# Fitting a minibinder to a methionine-rich patch on a sterol carrier protein

Methionine makes an awkward handhold: it is greasy and flexible, and offers little to a hydrogen bond. The site considered here, on an SCP-2 family sterol carrier protein from Marinomonas, presented several methionines among charged side chains and exposed backbone. A binder had to cover the oily parts while accommodating their polar neighbors.

Target sequence: MSEAKAVFESMLARFDADEADDMEAVFQFDLDDDSNYHLSINEGKCAMAEGEHDDPTVTLSMDLDTLKDVMSGELDGMAAFMQGKIRADGDIMLATKLTQIFPQ

Starting minibinder, 80 residues: GYTLEEALRAARFVRELMEQMGEDRAEEFYRLFSPEDLDMLEEVIERLEREEEDEEARRLAREAREFLREVREVQRRRNQ

Predicted structure:
């Protein structure tokens, strides 16, 4: 099991269905140094899969350490974007909600 | 602080969010970001407007600064 898979499994376990109420969205994570994953949200549920989704709502590109730092709260998400550690393509409003949907 | 390259990324980020937001975009932006994030954005945007030589980048910074002023007006009303 890749280290990235364990990170995404932890995020999934912390998924906040109330924050994602009525949400229909797909987060595609393109990791520079590991396998890619996507998290699909529909009807208050979130599903994880490895690979490339055909129609993601937002694609977030970063290395695994950046993902871990942002999701743990050690790195502010805005700071990560400004530093170029995270690149987002698509619905960037959805990207700003990442740590609310998947809290620490 | 931040480099001019990082300030430019911040300004582009603000612009992209503005384009995705509806008619109440200052209210929406205020709800998304902490006061500390707003302070950081204002600082880097003002620096970009002051120091950047590229005309398009300076225009972007002015637009972002004007929008952030609207966001601060929302903050002021909410804190009264």

Every verdict on binding here came from a prediction, and the structures too were computed rather than measured.

In the starting model, the binder's first helix ran across the target from Met82 to Ile92 and Met93, while its third helix lay against target Met78 and Met82. Each candidate made one swap in the parent sequence, meaning the best design up to that point.

## The polar borders of the patch

The first candidate, R9E, was disfavored by the calculation. Arg9, in the binder's first helix, had rested against target Met82 and Gly84 and hydrogen-bonded to the Met82 backbone. Glutamate touched Gly84 and Arg87 but could not donate that bond. A new salt bridge between binder Glu6 and target Lys85 was apparently too little compensation.

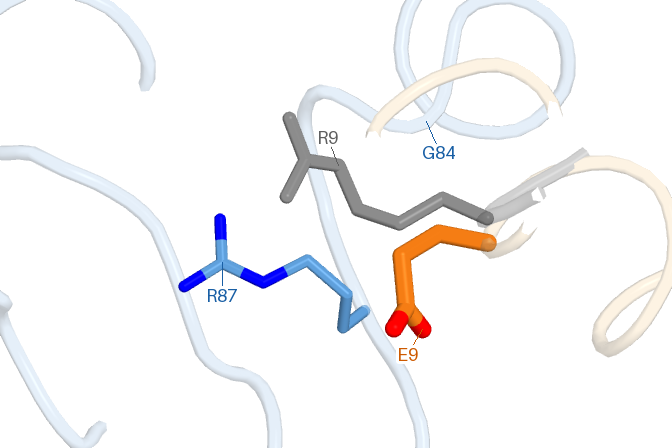
R9E near target Gly84 and Arg87, with the old binder laid onto the new pose; the old side chain is gray, the new one orange and target residues blue. Only one of the repeated predictions is pictured each time, with dashes for its possible hydrogen bonds; the text follows the consensus of the predictions, so the two can differ.

The calculation also disfavored R9L. The model could not place this binder with confidence, so its contacts were unknown. Both replacements removed arginine's positive charge and side-chain hydrogen-bond donors, suggesting that these suited the position.

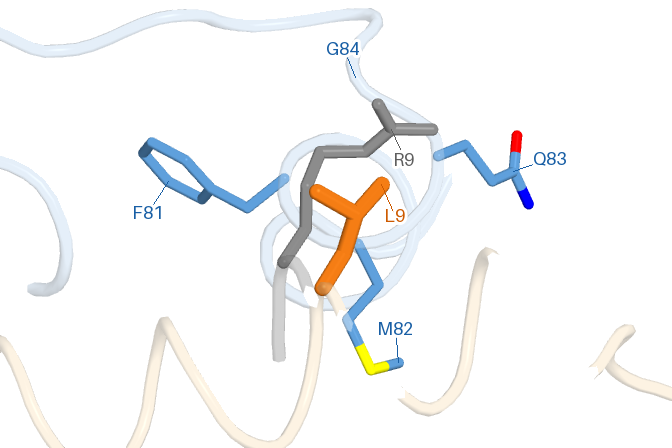
R9L with target Phe81, Met82, Gln83 and Gly84.

D37H, in the third helix, was strongly favored. Binder Asp37 had sat close to target Asp76, one negative charge facing another. Histidine instead hydrogen-bonded to Asp76 and settled against target Met78 and Ala79, so the gain probably came from trading repulsion for attraction. Elsewhere, binder Tyr2 gained a hydrogen bond to the target's Met82 backbone, and binder Arg9 moved its own to Gly84. This candidate became the parent sequence.

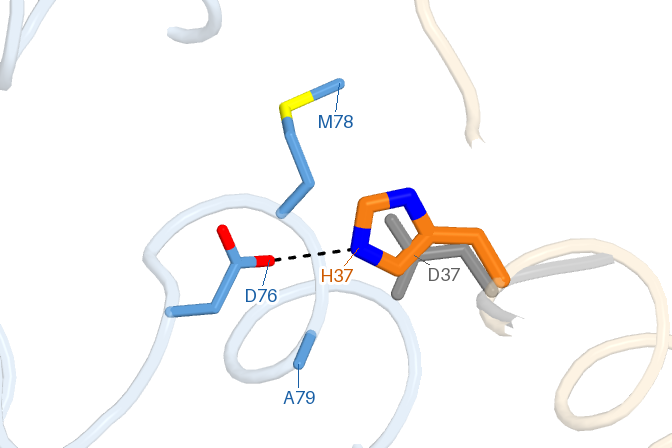
D37H with target Asp76, Met78 and Ala79, the old binder laid onto the new pose.

With Y2F, in the binder's opening loop, the result was a disfavored candidate. Tyr2 had bonded to the backbone of target Met82 and leaned on Gln83, whereas phenylalanine only grazed them. The two side chains differ by a hydroxyl, which likely held the ring in place.

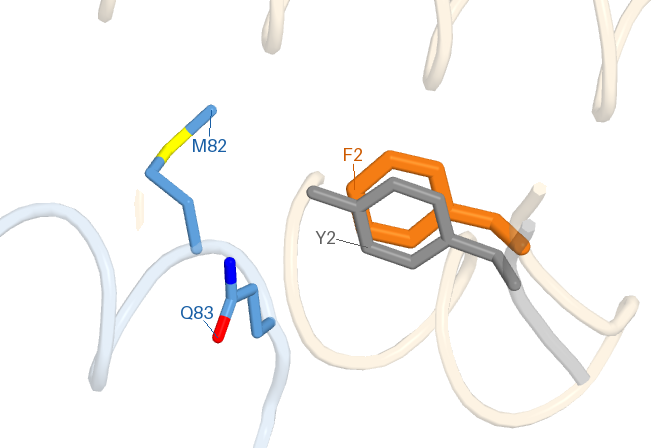
Y2F beside target Met82 and Gln83.

## Over the target's methionines

The calculation strongly disfavored F33S. From a binder loop, Phe33 had covered both Met78 and Met82 of the target, while serine scarcely reached Met82. Aromatic rings pair well with methionine's polarizable sulfur, and a small polar group presumably left this surface poorly covered.

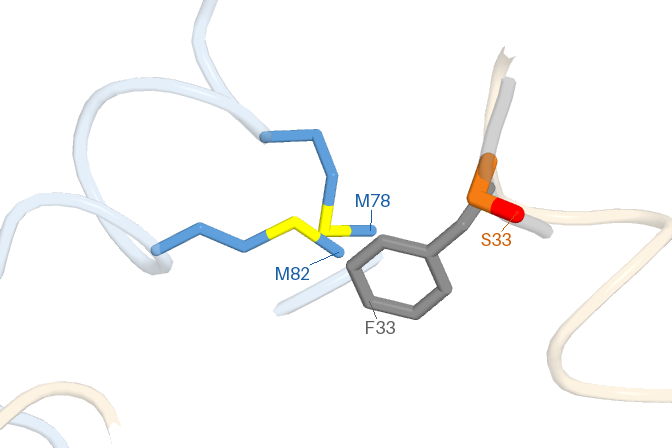
F33S with target Met78 and Met82.

V44W, in the third helix, came out disfavored. Binder Val44 had only brushed target Met82; tryptophan pressed against it and hydrogen-bonded to its backbone. Binder Phe13, however, lost contact with Met82. The added bulk may have disturbed the fit around that methionine, though the contacts gave no firm explanation.

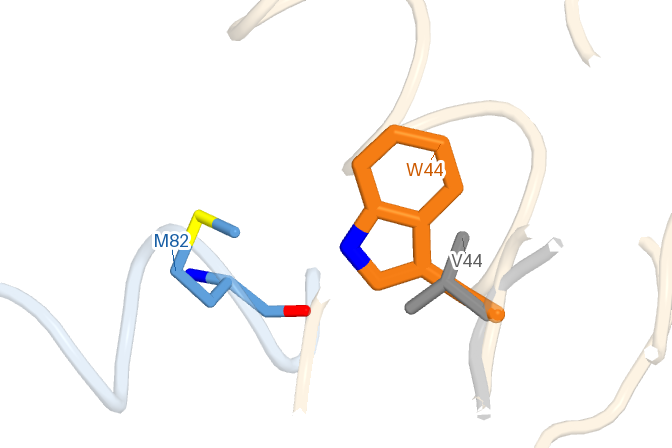
V44W next to target Met82.

L41A, on the same helix, left the prediction about level, and the parent sequence kept its leucine. Binder Leu41 had lain against target Met82, which alanine hardly reached. With so many other side chains around that methionine, this one seemed dispensable.

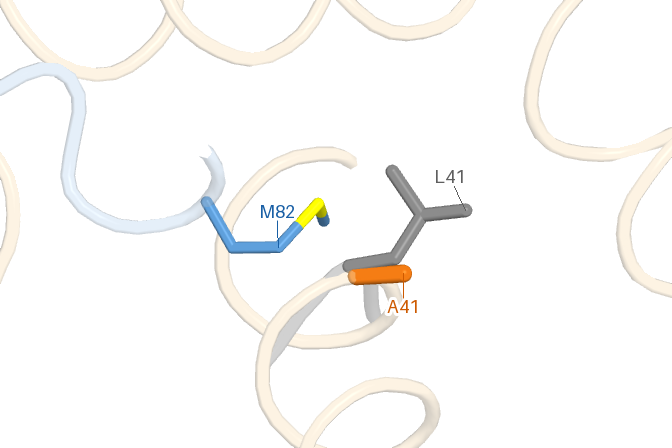
L41A next to target Met82.

M21S, in the loop after the first helix, was heavily disfavored. Binder Met21 had nestled against target Met93, and serine kept only a trace of that contact. Two methionines can mold to each other and exclude water, a job for which serine was probably too short and too polar.

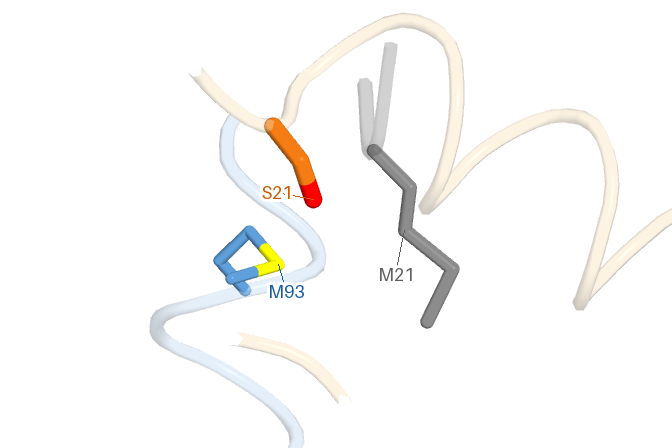
M21S beside target Met93.

## Along the first helix

The F13I candidate was disfavored by the calculation. Binder Phe13 had spanned target Phe81, Met82 and Ile92, while isoleucine met Met78 and Phe81. The backbone hydrogen bonds made by binder Tyr2 and Arg9 were also lost or relocated. A broad, flat ring seemed to bridge this stretch better than a compact, branched side chain.

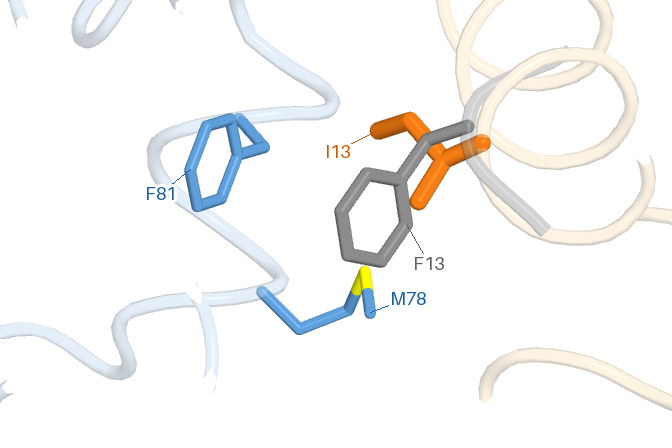
F13I with target Met78 and Phe81, the old binder laid onto the new pose.

A10Q proved strongly disfavored. Binder Ala10 had sat against target Met82, and glutamine kept that contact while adding a hydrogen bond to its backbone. Meanwhile, binder Tyr2 lost its hold on Met82 and Gln83, and Arg9 lost its bond to target Gly84. The longer side chain probably crowded a tight spot.

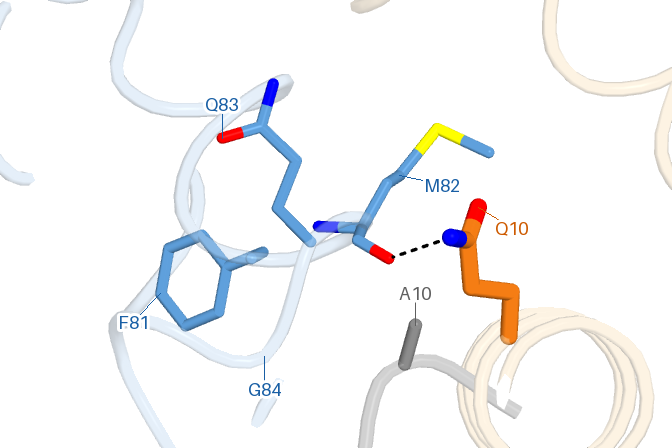
A10Q with target Phe81, Met82, Gln83 and Gly84.

The calculation favored E16K by a wide margin. Binder Glu16 had made only glancing contact with target Ile92. Lysine lay along Ile92, formed a salt bridge with target Asp89 and hydrogen-bonded to the backbone of Ala88. Its hydrocarbon stem and positive tip appeared well matched to a place where greasy surface met an acid. The parent sequence now carried both D37H and E16K.

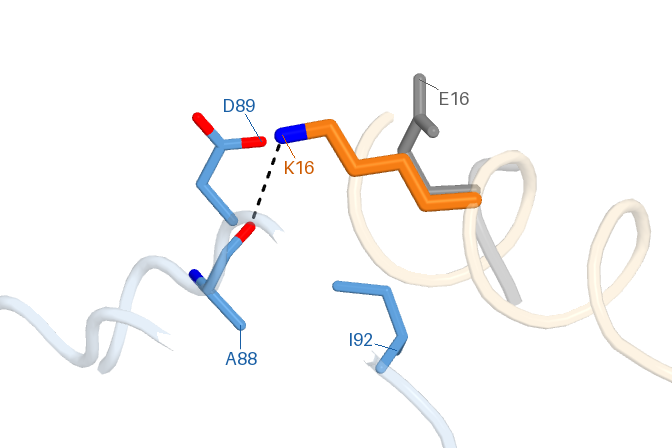
E16K with target Ala88, Asp89 and Ile92.

## Around Met82 and away from the contact surface

V44I was disfavored relative to this new parent. Isoleucine turned the binder's faint touch on target Met82 into a full contact, but binder Phe29 lost its place there and other neighbors rearranged. As with tryptophan, enlarging position 44 may have upset the shared packing.

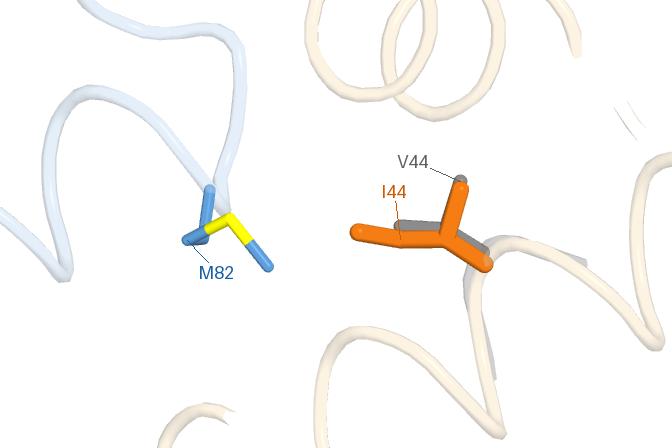
V44I next to target Met82.

E28I, in the second helix, was sharply disfavored. Binder Glu28 had no consistent contact with the target, and the variant could not be placed reliably, so contacts did not explain the result. One possibility was that replacing a charged, helix-friendly residue unsettled the binder's own fold.

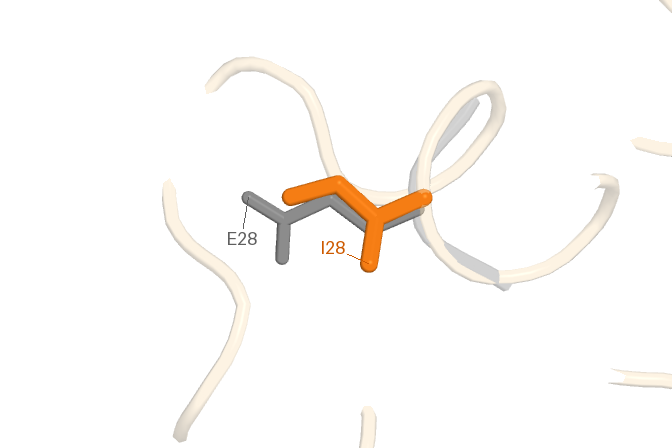
E28I, with the variant laid onto the earlier design's pose and no target residue close enough to draw.

The calculation was roughly indifferent to A10G, which was not carried forward. Where binder Ala10 had rested on target Met82, glycine merely skimmed Phe81, Met82 and Gly84. Binder Tyr2 and Arg9 lost their hydrogen bonds to the target backbone at no evident cost, which suggested that bulk, more than the loss of those bonds, had been glutamine's problem.

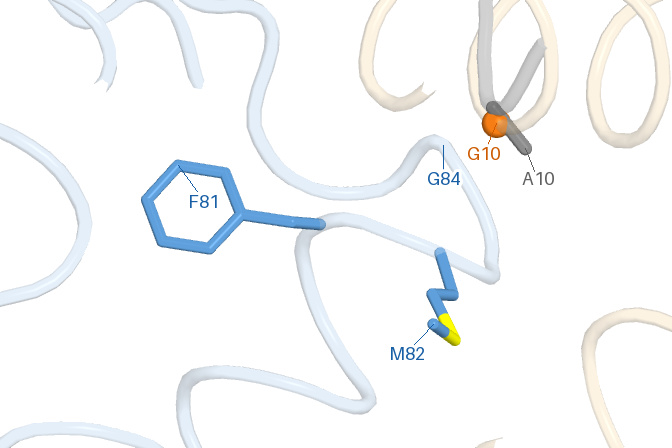
A10G with target Phe81, Met82 and Gly84.

M40F, in the third helix, gave a strongly disfavored candidate. Binder Met40 had fitted against target Ala79 and Met82. Phenylalanine exchanged Ala79 for Gln83, while binder Tyr2 lost its Gln83 contact and both Tyr2 and Arg9 lost their backbone bonds. A rigid ring probably could not follow the contour that a flexible methionine had.

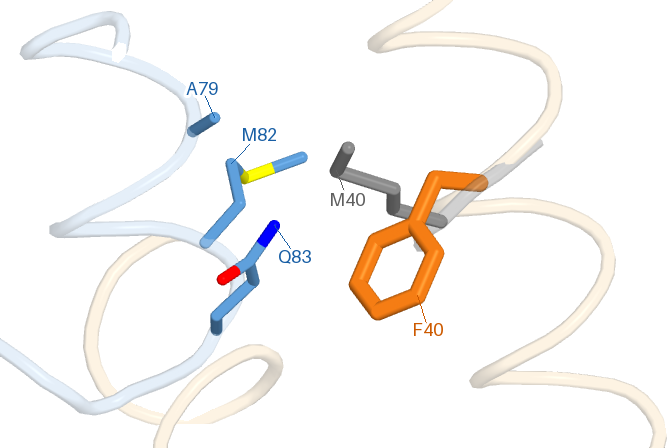
M40F with target Ala79, Met82 and Gln83.

A10F was likewise disfavored by a large margin. The ring reached target Met78 in addition to alanine's partner, Met82, but binder Tyr2 lost its hold and Arg9 shifted its bond from target Gly84 to Met82. Large polar and large aromatic residues had now both fared badly where glycine was tolerated, pointing to a size limit at binder position 10.

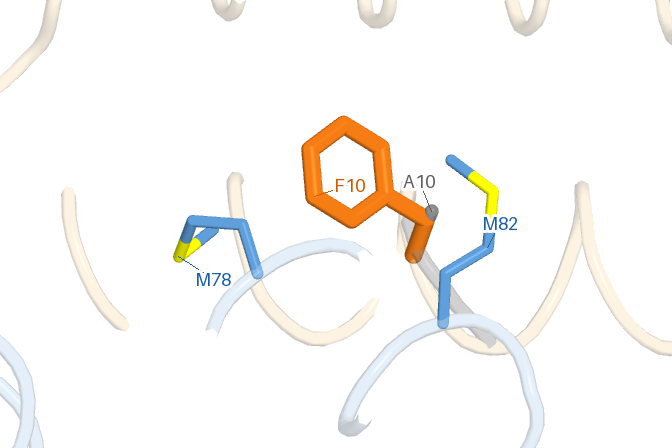
A10F with target Met78 and Met82, the old binder laid onto the new pose.

## Toward the ends of the first helix

The calculation heavily disfavored E6W. Binder Glu6 had lightly touched target Gln83 and Gly84, whereas tryptophan lay across both and reached Lys85. Binder Phe29 lost contact with target Met82. These changes did not readily explain so large a penalty, although removing a negative charge near Lys85 may have contributed.

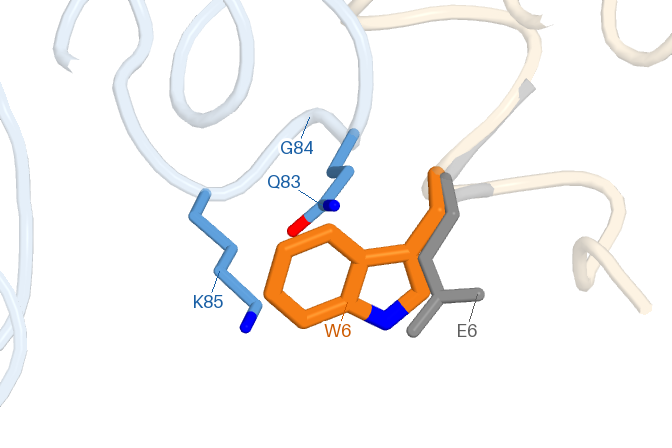
E6W with target Gln83, Gly84 and Lys85.

L17M was neither favored nor disfavored to any clear degree, so the parent sequence stood. Binder Leu17 had contacted target Ile92, Met93 and Thr96. Methionine kept only Ile92, and binder Gln20 lost its hydrogen bond to the Met93 backbone. A similarly sized greasy residue was apparently adequate despite those losses.

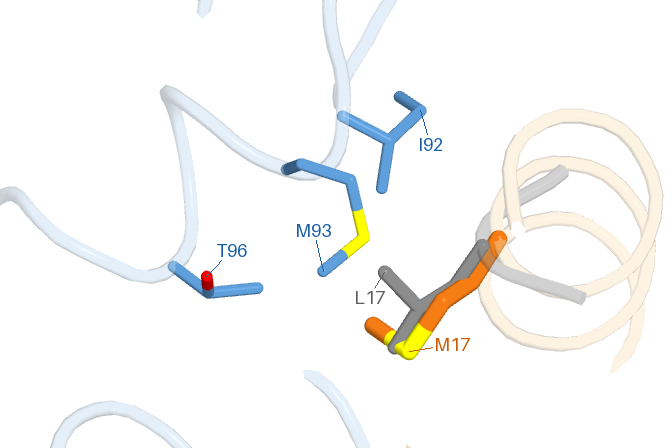
L17M with target Ile92, Met93 and Thr96.

## The interface as a whole

The best design combined D37H and E16K. The calculation strongly favored it over the starting minibinder, and its interface was predicted with confidence.

Final sequence: GYTLEEALRAARFVRKLMEQMGEDRAEEFYRLFSPEHLDMLEEVIERLEREEEDEEARRLAREAREFLREVREVQRRRNQ

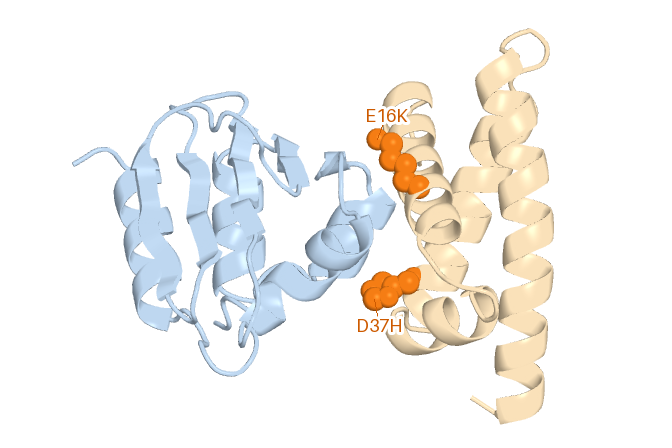
The final complex, with the target pale blue, the binder pale orange and the changed side chains, Lys16 and His37, as orange spheres.

The predictions favored a fitted hydrophobic cover for this site. On the binder, that meant aromatic Phe33 over target Met78 and Met82, aromatic Phe13 across Phe81 and Ile92, and flexible methionines at positions 21 and 40, against target Met93 and the Ala79 and Met82 pair respectively. Binder position 10 needed to stay small and position 44 did best as valine, while position 17 accepted leucine or methionine and position 41 leucine or alanine.

At the rim, the predicted gains in binding came from giving the target's acids suitable partners: binder His37 for Asp76 and binder Lys16 for Asp89. Binder Tyr2 and Arg9, both hydrogen-bond donors to the target backbone, were preferred over their replacements, and Gln20 made similar bonds but was never varied. The predictions argued against placing acids near those target aspartates, shrinking binder Phe33 or Met21 to serine, making binder Glu6 or Glu28 hydrophobic, and crowding target Met82 with larger side chains, even when they added contacts.